Biochemist: The target is the UPF0033 domain-containing protein from Thermocladium.

Target sequence: MSQVYEIDVKGVECPQPINAVAKELSKMPIGTQFRIITDNYVCYMMLQRLLKMLGERIDSTTEHEDAEEYEIMATRLM

Starting minibinder sequence: DLEERRREEKELIRRRLRRRFRGRIPIDDFSAVVDVLADRVAAALGGGGDEDVDRLIVRTALRKMEDFLDDYLEAMQ

Predicted complex (target, then binder):
Amino acid sequence: MSQVYEIDVKGVECPQPINAVAKELSKMPIGTQFRIITDNYVCYMMLQRLLKMLGERIDSTTEHEDAEEYEIMATRLM
Amino acid sequence: DLEERRREEKELIRRRLRRRFRGRIPIDDFSAVVDVLADRVAAALGGGGDEDVDRLIVRTALRKMEDFLDDYLEAMQ
């Protein structure tokens, strides 16, 4: 069974979600799939840059315009 | 000895970032990002012993972090 590690940072002001995601990454085994949900477009873009800087794989990104919600699906590789 | 190098590298990275972004970014807001980056650097240094390669690895990581923070400042304008 696959299980996705959930990181919900809706309602959290930038840049706090960036540091929070980095902290959560240290808890995950390599190979863990995770989902980040944010309502801040700047953090959504910066989170993608964080994951690329750290060598993690972005599997998909989704923008839910009507709800001001942004989702990043990724896999811990490093 | 590896743990000491890790601590020294983390402190160097923090000091450089604080100096460069003084008054613009409180670097402590990115402390976990720095920790993850420093752990990656420490892992890359672990087997070589070549000081020139080690220095390049550290400098490259610092440049990536500086670029990331520059992008953040630009995005927050």
């Amino acid at each position: 069974m696959s299980q996705v590690y959930e990181i919900d940072v809706k309602g959290v002001e930038c840049p706090q979600p960036i540091n929070a995601v980095a902290k959560e990454l240290s808890k995950m085994p390599i190979g863990t799939q995770f989902r980040i949900i944010t309502d801040n477009y700047v953090c959504y873009m910066m989170l993608q840059r964080l994951l690329k800087m750290l060598g993690e794989r972005i599997d998909s990104t989704t923008e839910h315009e009507d709800a001001e919600e942004y989702e990043i699906m990724a896999t811990r590789l490093m | 000895d590896l743990e000491e190098r890790r601590r020294e590298e983390k402190e160097l990275i923090r000091r450089r970032l604080r100096r460069r972004f003084r008054g613009r970014i409180p670097i402590d807001d990115f402390s976990a990002v720095v920790d993850v980056l420093a752990d990656r650097v420490a892992a890359a240094l672990g087997g070589g012993g070549d000081e020139d390669v080690d220095r390049l690895i550290v400098r490259t990581a610092l440049r990536k972090m500086e670029d990331f923070l520059d992008d953040y400042l630009e995005a927050m304008q």

Structural biologist: All the structures and binding effects we discuss are predicted by computation, not measured.

Biochemist: The first variant is Y72M. The binder's Y72 rests against target P15 and M46. What does methionine do?

Structural biologist: It is predicted to bind worse, so the starting design remains the current lead. M72 keeps both partners and adds target I18, but binder F30 leaves I18, and the hydrogen bonding around target N19 rearranges. A flexible chain may support this patch less well than a rigid ring.

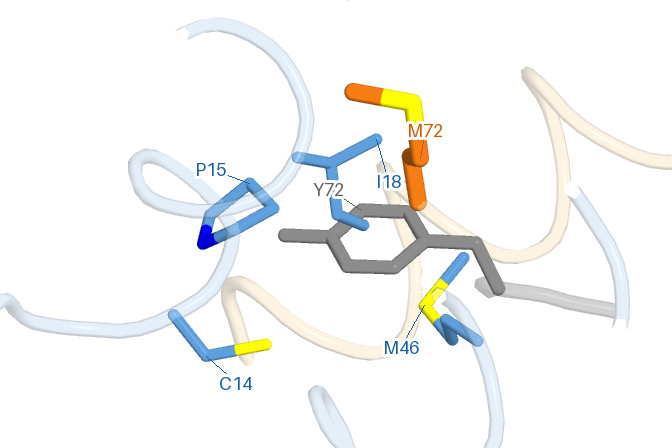
Binder replacement Y72M, with the old side chain gray, the new one orange, and target C14, P15, I18 and M46 blue. The close-ups each come from a single predicted structure, whose polar contacts are dashed; the text follows the consensus of the predictions, so the two can differ.

Biochemist: What about D1S with V33S? Binder D1 has no stable target contact, while V33 touches target I18, A22 and L50 and makes a backbone hydrogen bond with N19.

Structural biologist: Predicted binding is improved, and this becomes the current lead. S1 also lacks a stable contact, and S33 only grazes valine's former partners. However, binder D29 now touches target P15 and hydrogen-bonds to Q16, while binder L37 reaches target M53. A smaller residue at 33 may let its helix settle better, though the two replacements aren't separated here.

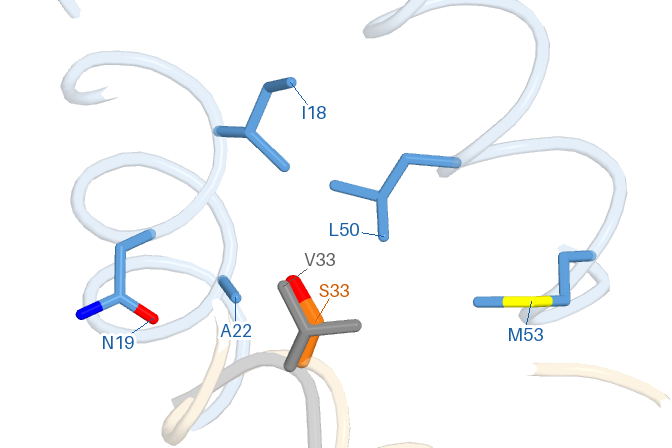
Binder replacement V33S beside target I18, N19, A22, L50 and M53.

Biochemist: Binder L37 now lies against target M53 and L54. How does L37H fare?

Structural biologist: The modelled interaction gets much weaker. Histidine touches the same pair, but binder K64 loses target M53. A polar ring probably suits these greasy side chains less well than leucine does.

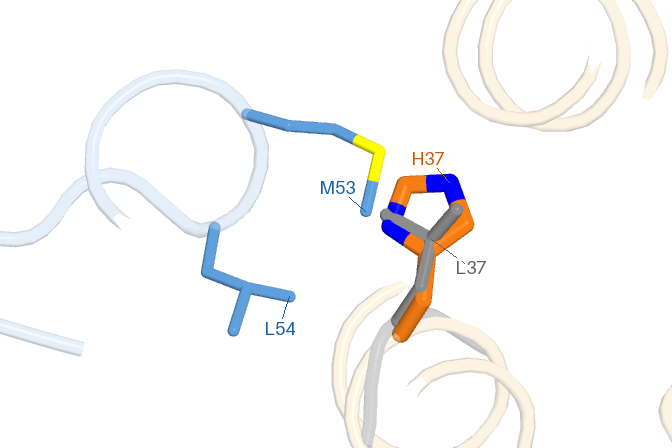
Binder replacement L37H with target M53 and L54.

Biochemist: And S33L, where the binder's serine just brushes target I18, N19, A22 and L50?

Structural biologist: That is predicted to diminish binding sharply. Leucine engages target I18, but binder F30 loses both P15 and I18, and binder D29 also leaves P15. The added bulk seems to displace its neighbours.

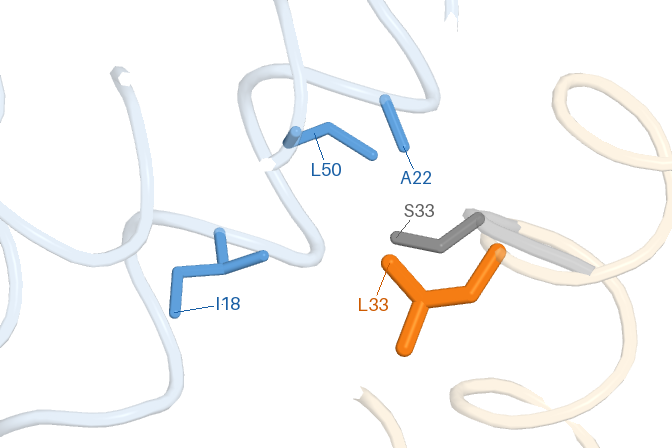
Binder replacement S33L near target I18, A22 and L50.

Biochemist: Binder F30, early in the second helix, covers target P15 and I18. What happens with F30I?

Structural biologist: It is predicted to bind far worse. Isoleucine merely skims target N19, and contacts shift elsewhere, with binder D29 losing target Q16 and binder L37 losing target L54. The shorter, branched side chain probably cannot fill the ring's place.

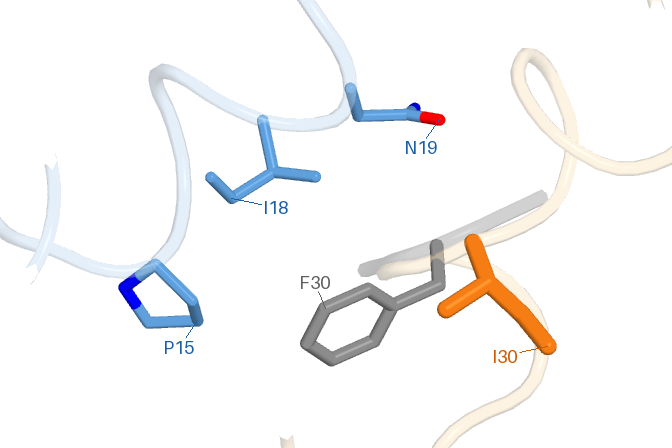
Binder replacement F30I with target P15, I18 and N19.

Biochemist: Next is L37F with R40M. Binder L37 touches target M53 and L54. Binder R40 hydrogen-bonds to the target's L54 backbone, forms a salt bridge with E56, touches M78 and sits near the similarly charged R76.

Structural biologist: Together they are predicted to be very damaging. F37 retains only target M53, and M40 touches L54 without arginine's polar bonds. Either the larger ring or the lost bonds could be responsible.

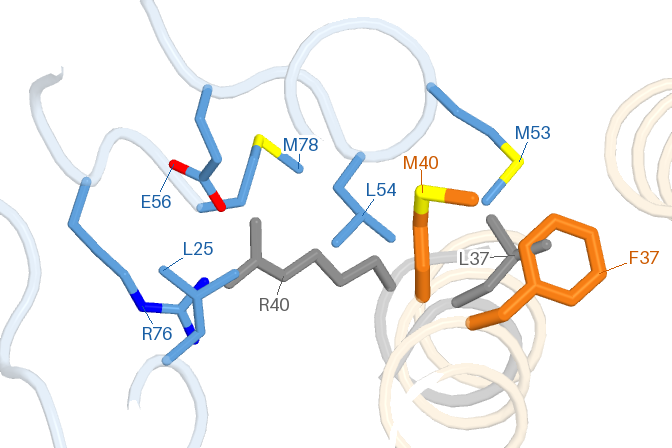
Binder replacements R40M and L37F among target L25, M53, L54, E56, R76 and M78.

Biochemist: In the binder's third helix, D71 lies against target R49 and forms a salt bridge with it, while M76 grazes target V42. What of D71W with M76A?

Structural biologist: Predicted binding is greatly reduced. W71 spreads over target M45, M46 and R49, A76 has no lasting contact, and binder D29 loses its hydrogen bond to target Q16. Tryptophan may shift the binder's seating, but I can't separate its effect from alanine's.

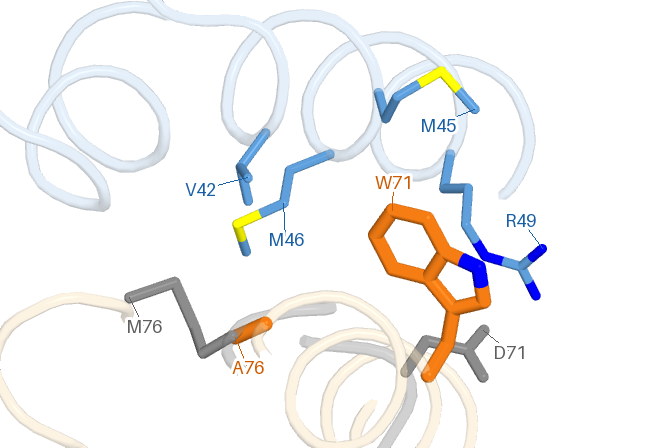
Binder replacements D71W and M76A with target V42, M45, M46 and R49.

Biochemist: What about D71A alone, replacing that same partner of target R49?

Structural biologist: It is predicted to boost binding, and joins D1S and V33S in the current lead. A71 still touches R49, without the salt bridge, so the contacts don't explain the gain. Alanine favors helices more than aspartate does, which might outweigh the lost charge pair.

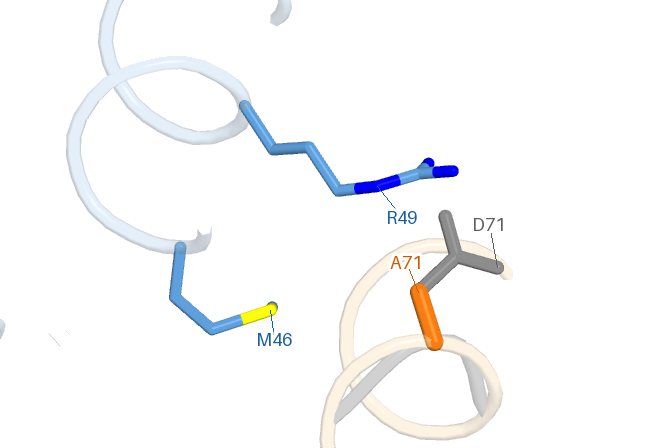
Binder replacement D71A beside target M46 and R49.

Biochemist: Binder M65 leans on target M53. How does M65H compare?

Structural biologist: The modelled interaction becomes far weaker. H65 still meets M53, but binder D29 gives up its hydrogen bond to target Q16 as new backbone bonds form with target N19. As at binder position 37, histidine may be too polar or too rigid beside M53.

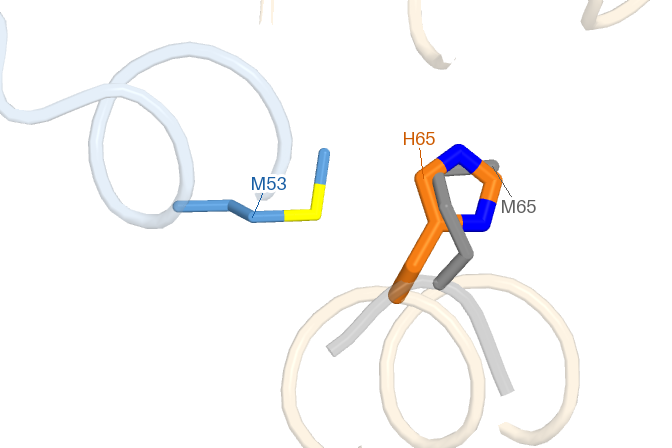
Binder replacement M65H next to target M53.

Biochemist: Now V36M with F68A. Binder V36 contacts target A22 and L54, and F68 spans target I18, M46, R49, L50 and M53.

Structural biologist: This variant is predicted to bind much worse. Its placement on the target is too uncertain to describe new contacts. Removing such a central ring plausibly hollows out the interface, although V36M may contribute too.

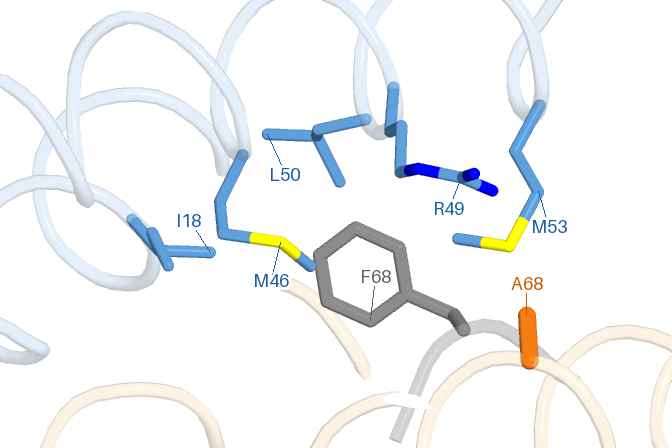
Binder replacement F68A, with the variant laid onto the earlier design's pose, among target I18, M46, R49, L50 and M53.

Biochemist: And V36I by itself, at that contact with target A22 and L54?

Structural biologist: Predicted binding falls steeply. Isoleucine keeps both partners, so the contacts offer no explanation. Perhaps the space is too tight for one more carbon.

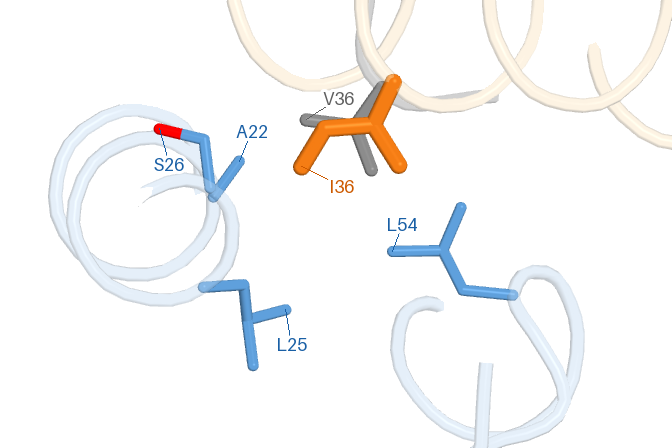
Binder replacement V36I with target A22, L25, S26 and L54.

Biochemist: What does L37V do where leucine meets target M53 and L54?

Structural biologist: Predicted binding is essentially unchanged, and the current lead keeps leucine. Valine holds both contacts, while binder R40 gains contact with L54 and binder M65 loses M53. A smaller aliphatic side chain apparently suffices.

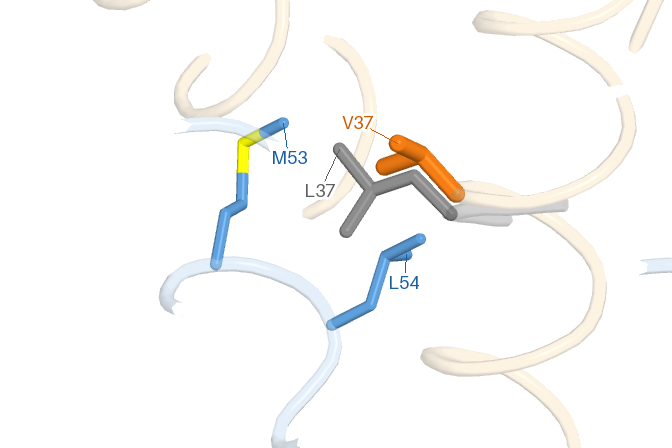
Binder replacement L37V against target M53 and L54.

Biochemist: Consider D28Q with S33V. Binder D28 only skims target N19, and S33 lightly touches target I18, N19, A22 and L50.

Structural biologist: The pair is predicted to diminish binding. Q28 remains marginal, and V33 recovers its original contacts. Meanwhile binder D29 loses target P15 and Q16, and binder L37 loses target M53, undoing the gains that accompanied serine. That supports a preference for a small residue at 33, though D28Q could also matter.

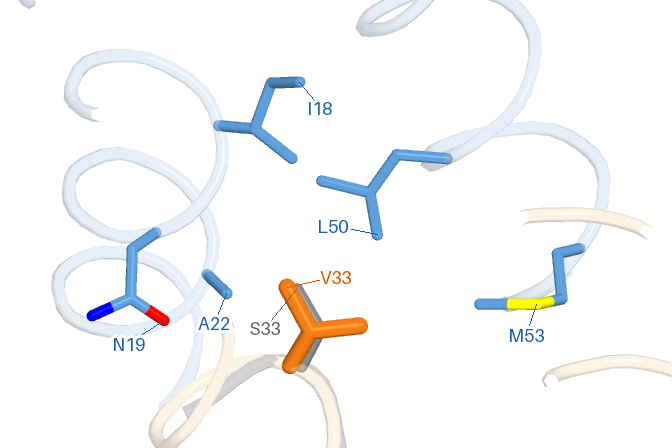
Binder replacement S33V near target I18, N19, A22, L50 and M53.

Biochemist: How about L37R with A71N? Binder L37 sits on target M53 and L54, and A71 on target R49.

Structural biologist: They are predicted to be severely damaging, and no reliable bound arrangement emerges. Charge on a hydrophobic patch and asparagine's poorer helix propensity are both possible causes.

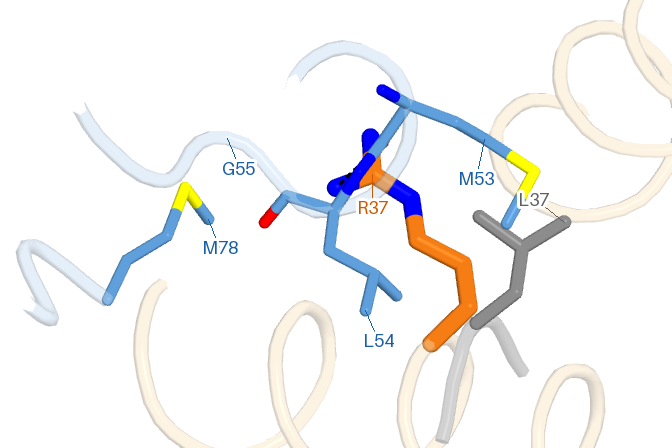
Binder replacement L37R with target M53, L54, G55 and M78.

Biochemist: Binder A32 touches target N19, A22 and K23, with a backbone hydrogen bond to N19. What follows from A32H?

Structural biologist: It is predicted to be tolerated without a clear gain, so alanine stays. Histidine preserves those contacts, and binder D29 adds a backbone bond to N19. The ring probably finds room at the interface's edge, and the backbone bond at 32 needs no particular side chain.

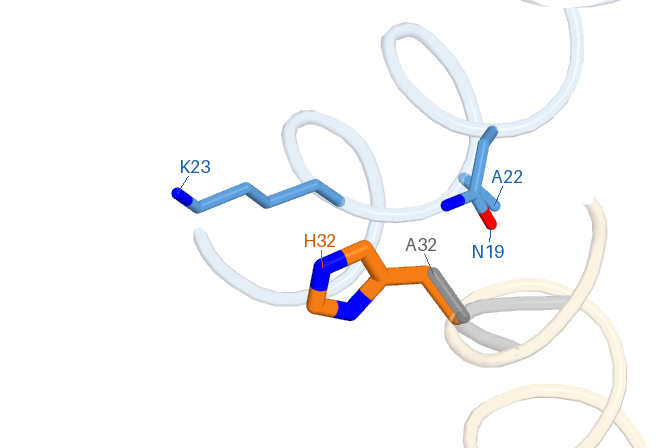
Binder replacement A32H beside target N19, A22 and K23.

Biochemist: And L37R alone, replacing the leucine on target M53 and L54?

Structural biologist: It is predicted to bind far worse. Arginine touches both and hydrogen-bonds to the M53 backbone, while binder K64 loses M53. The new bond probably cannot repay the cost of placing a long, charged side chain on a nonpolar surface.

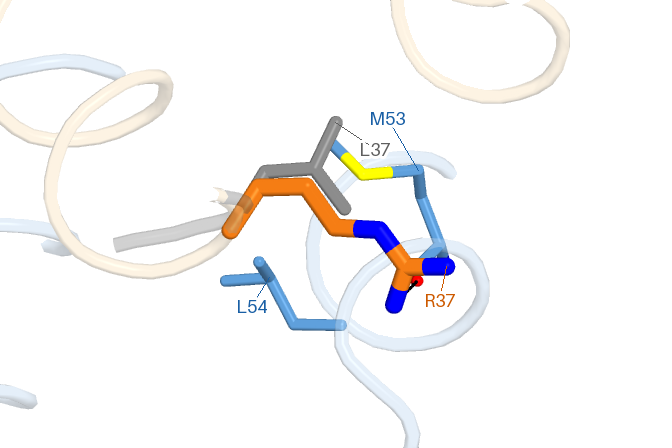
Binder replacement L37R against target M53 and L54.

Biochemist: What does L37Y do at the same contact with target M53 and L54?

Structural biologist: The modelled interaction gets much weaker. Tyrosine keeps both partners, but binder D28 and D29 form backbone bonds with target N19, and D29 loses target Q16. The ring may shift the helix, consistent with this position preferring compact aliphatic residues.

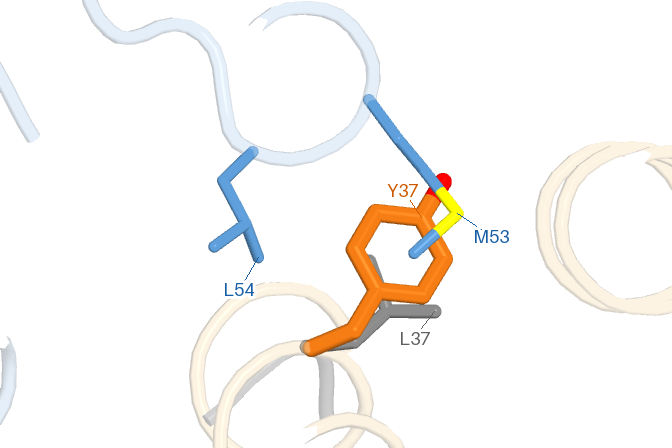
Binder replacement L37Y with target M53 and L54.

Biochemist: Which design comes out best overall?

Structural biologist: The one carrying D1S, V33S and D71A. It is predicted to bind better than the start, with a confidently modelled interface.

Final sequence: SLEERRREEKELIRRRLRRRFRGRIPIDDFSASVDVLADRVAAALGGGGDEDVDRLIVRTALRKMEDFLDAYLEAMQ

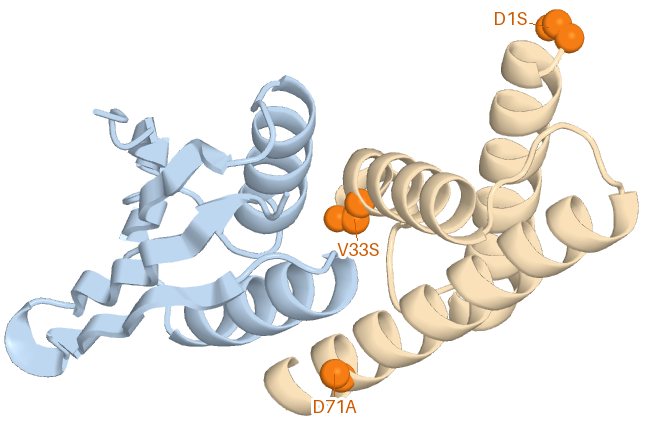
The whole final complex, with the target pale blue, the binder pale orange, and side chains that differ from the start as orange spheres.

Biochemist: So what does this target want from a binder?

Structural biologist: The predictions favor a closely fitted hydrophobic face on two helices. Aromatic rings suit binder position 30, on target P15 and I18, and position 72, on target P15 and M46. Binder F68 spans the centre, though its removal is never examined alone. Around target M53 and L54, the binder does best with valine at 36, leucine or valine at 37, and methionine at 65.

Polar contacts border that face: binder D29 with target Q16, backbone bonds from binder 31 and 32 to target N19, and binder R40 with target E56 and the L54 backbone. Small residues are favored at binder 71, where alanine beats a salt-bridging aspartate, and apparently at 33, with serine. Position 32 accepts alanine or histidine.

In the binder, the predictions argue against extra bulk at 33 or 36, rings or arginine at 37, histidine at 65, and giving up the rings at 30 or 72. A side chain that gains contacts of its own can still reduce predicted binding, often while its neighbours lose theirs.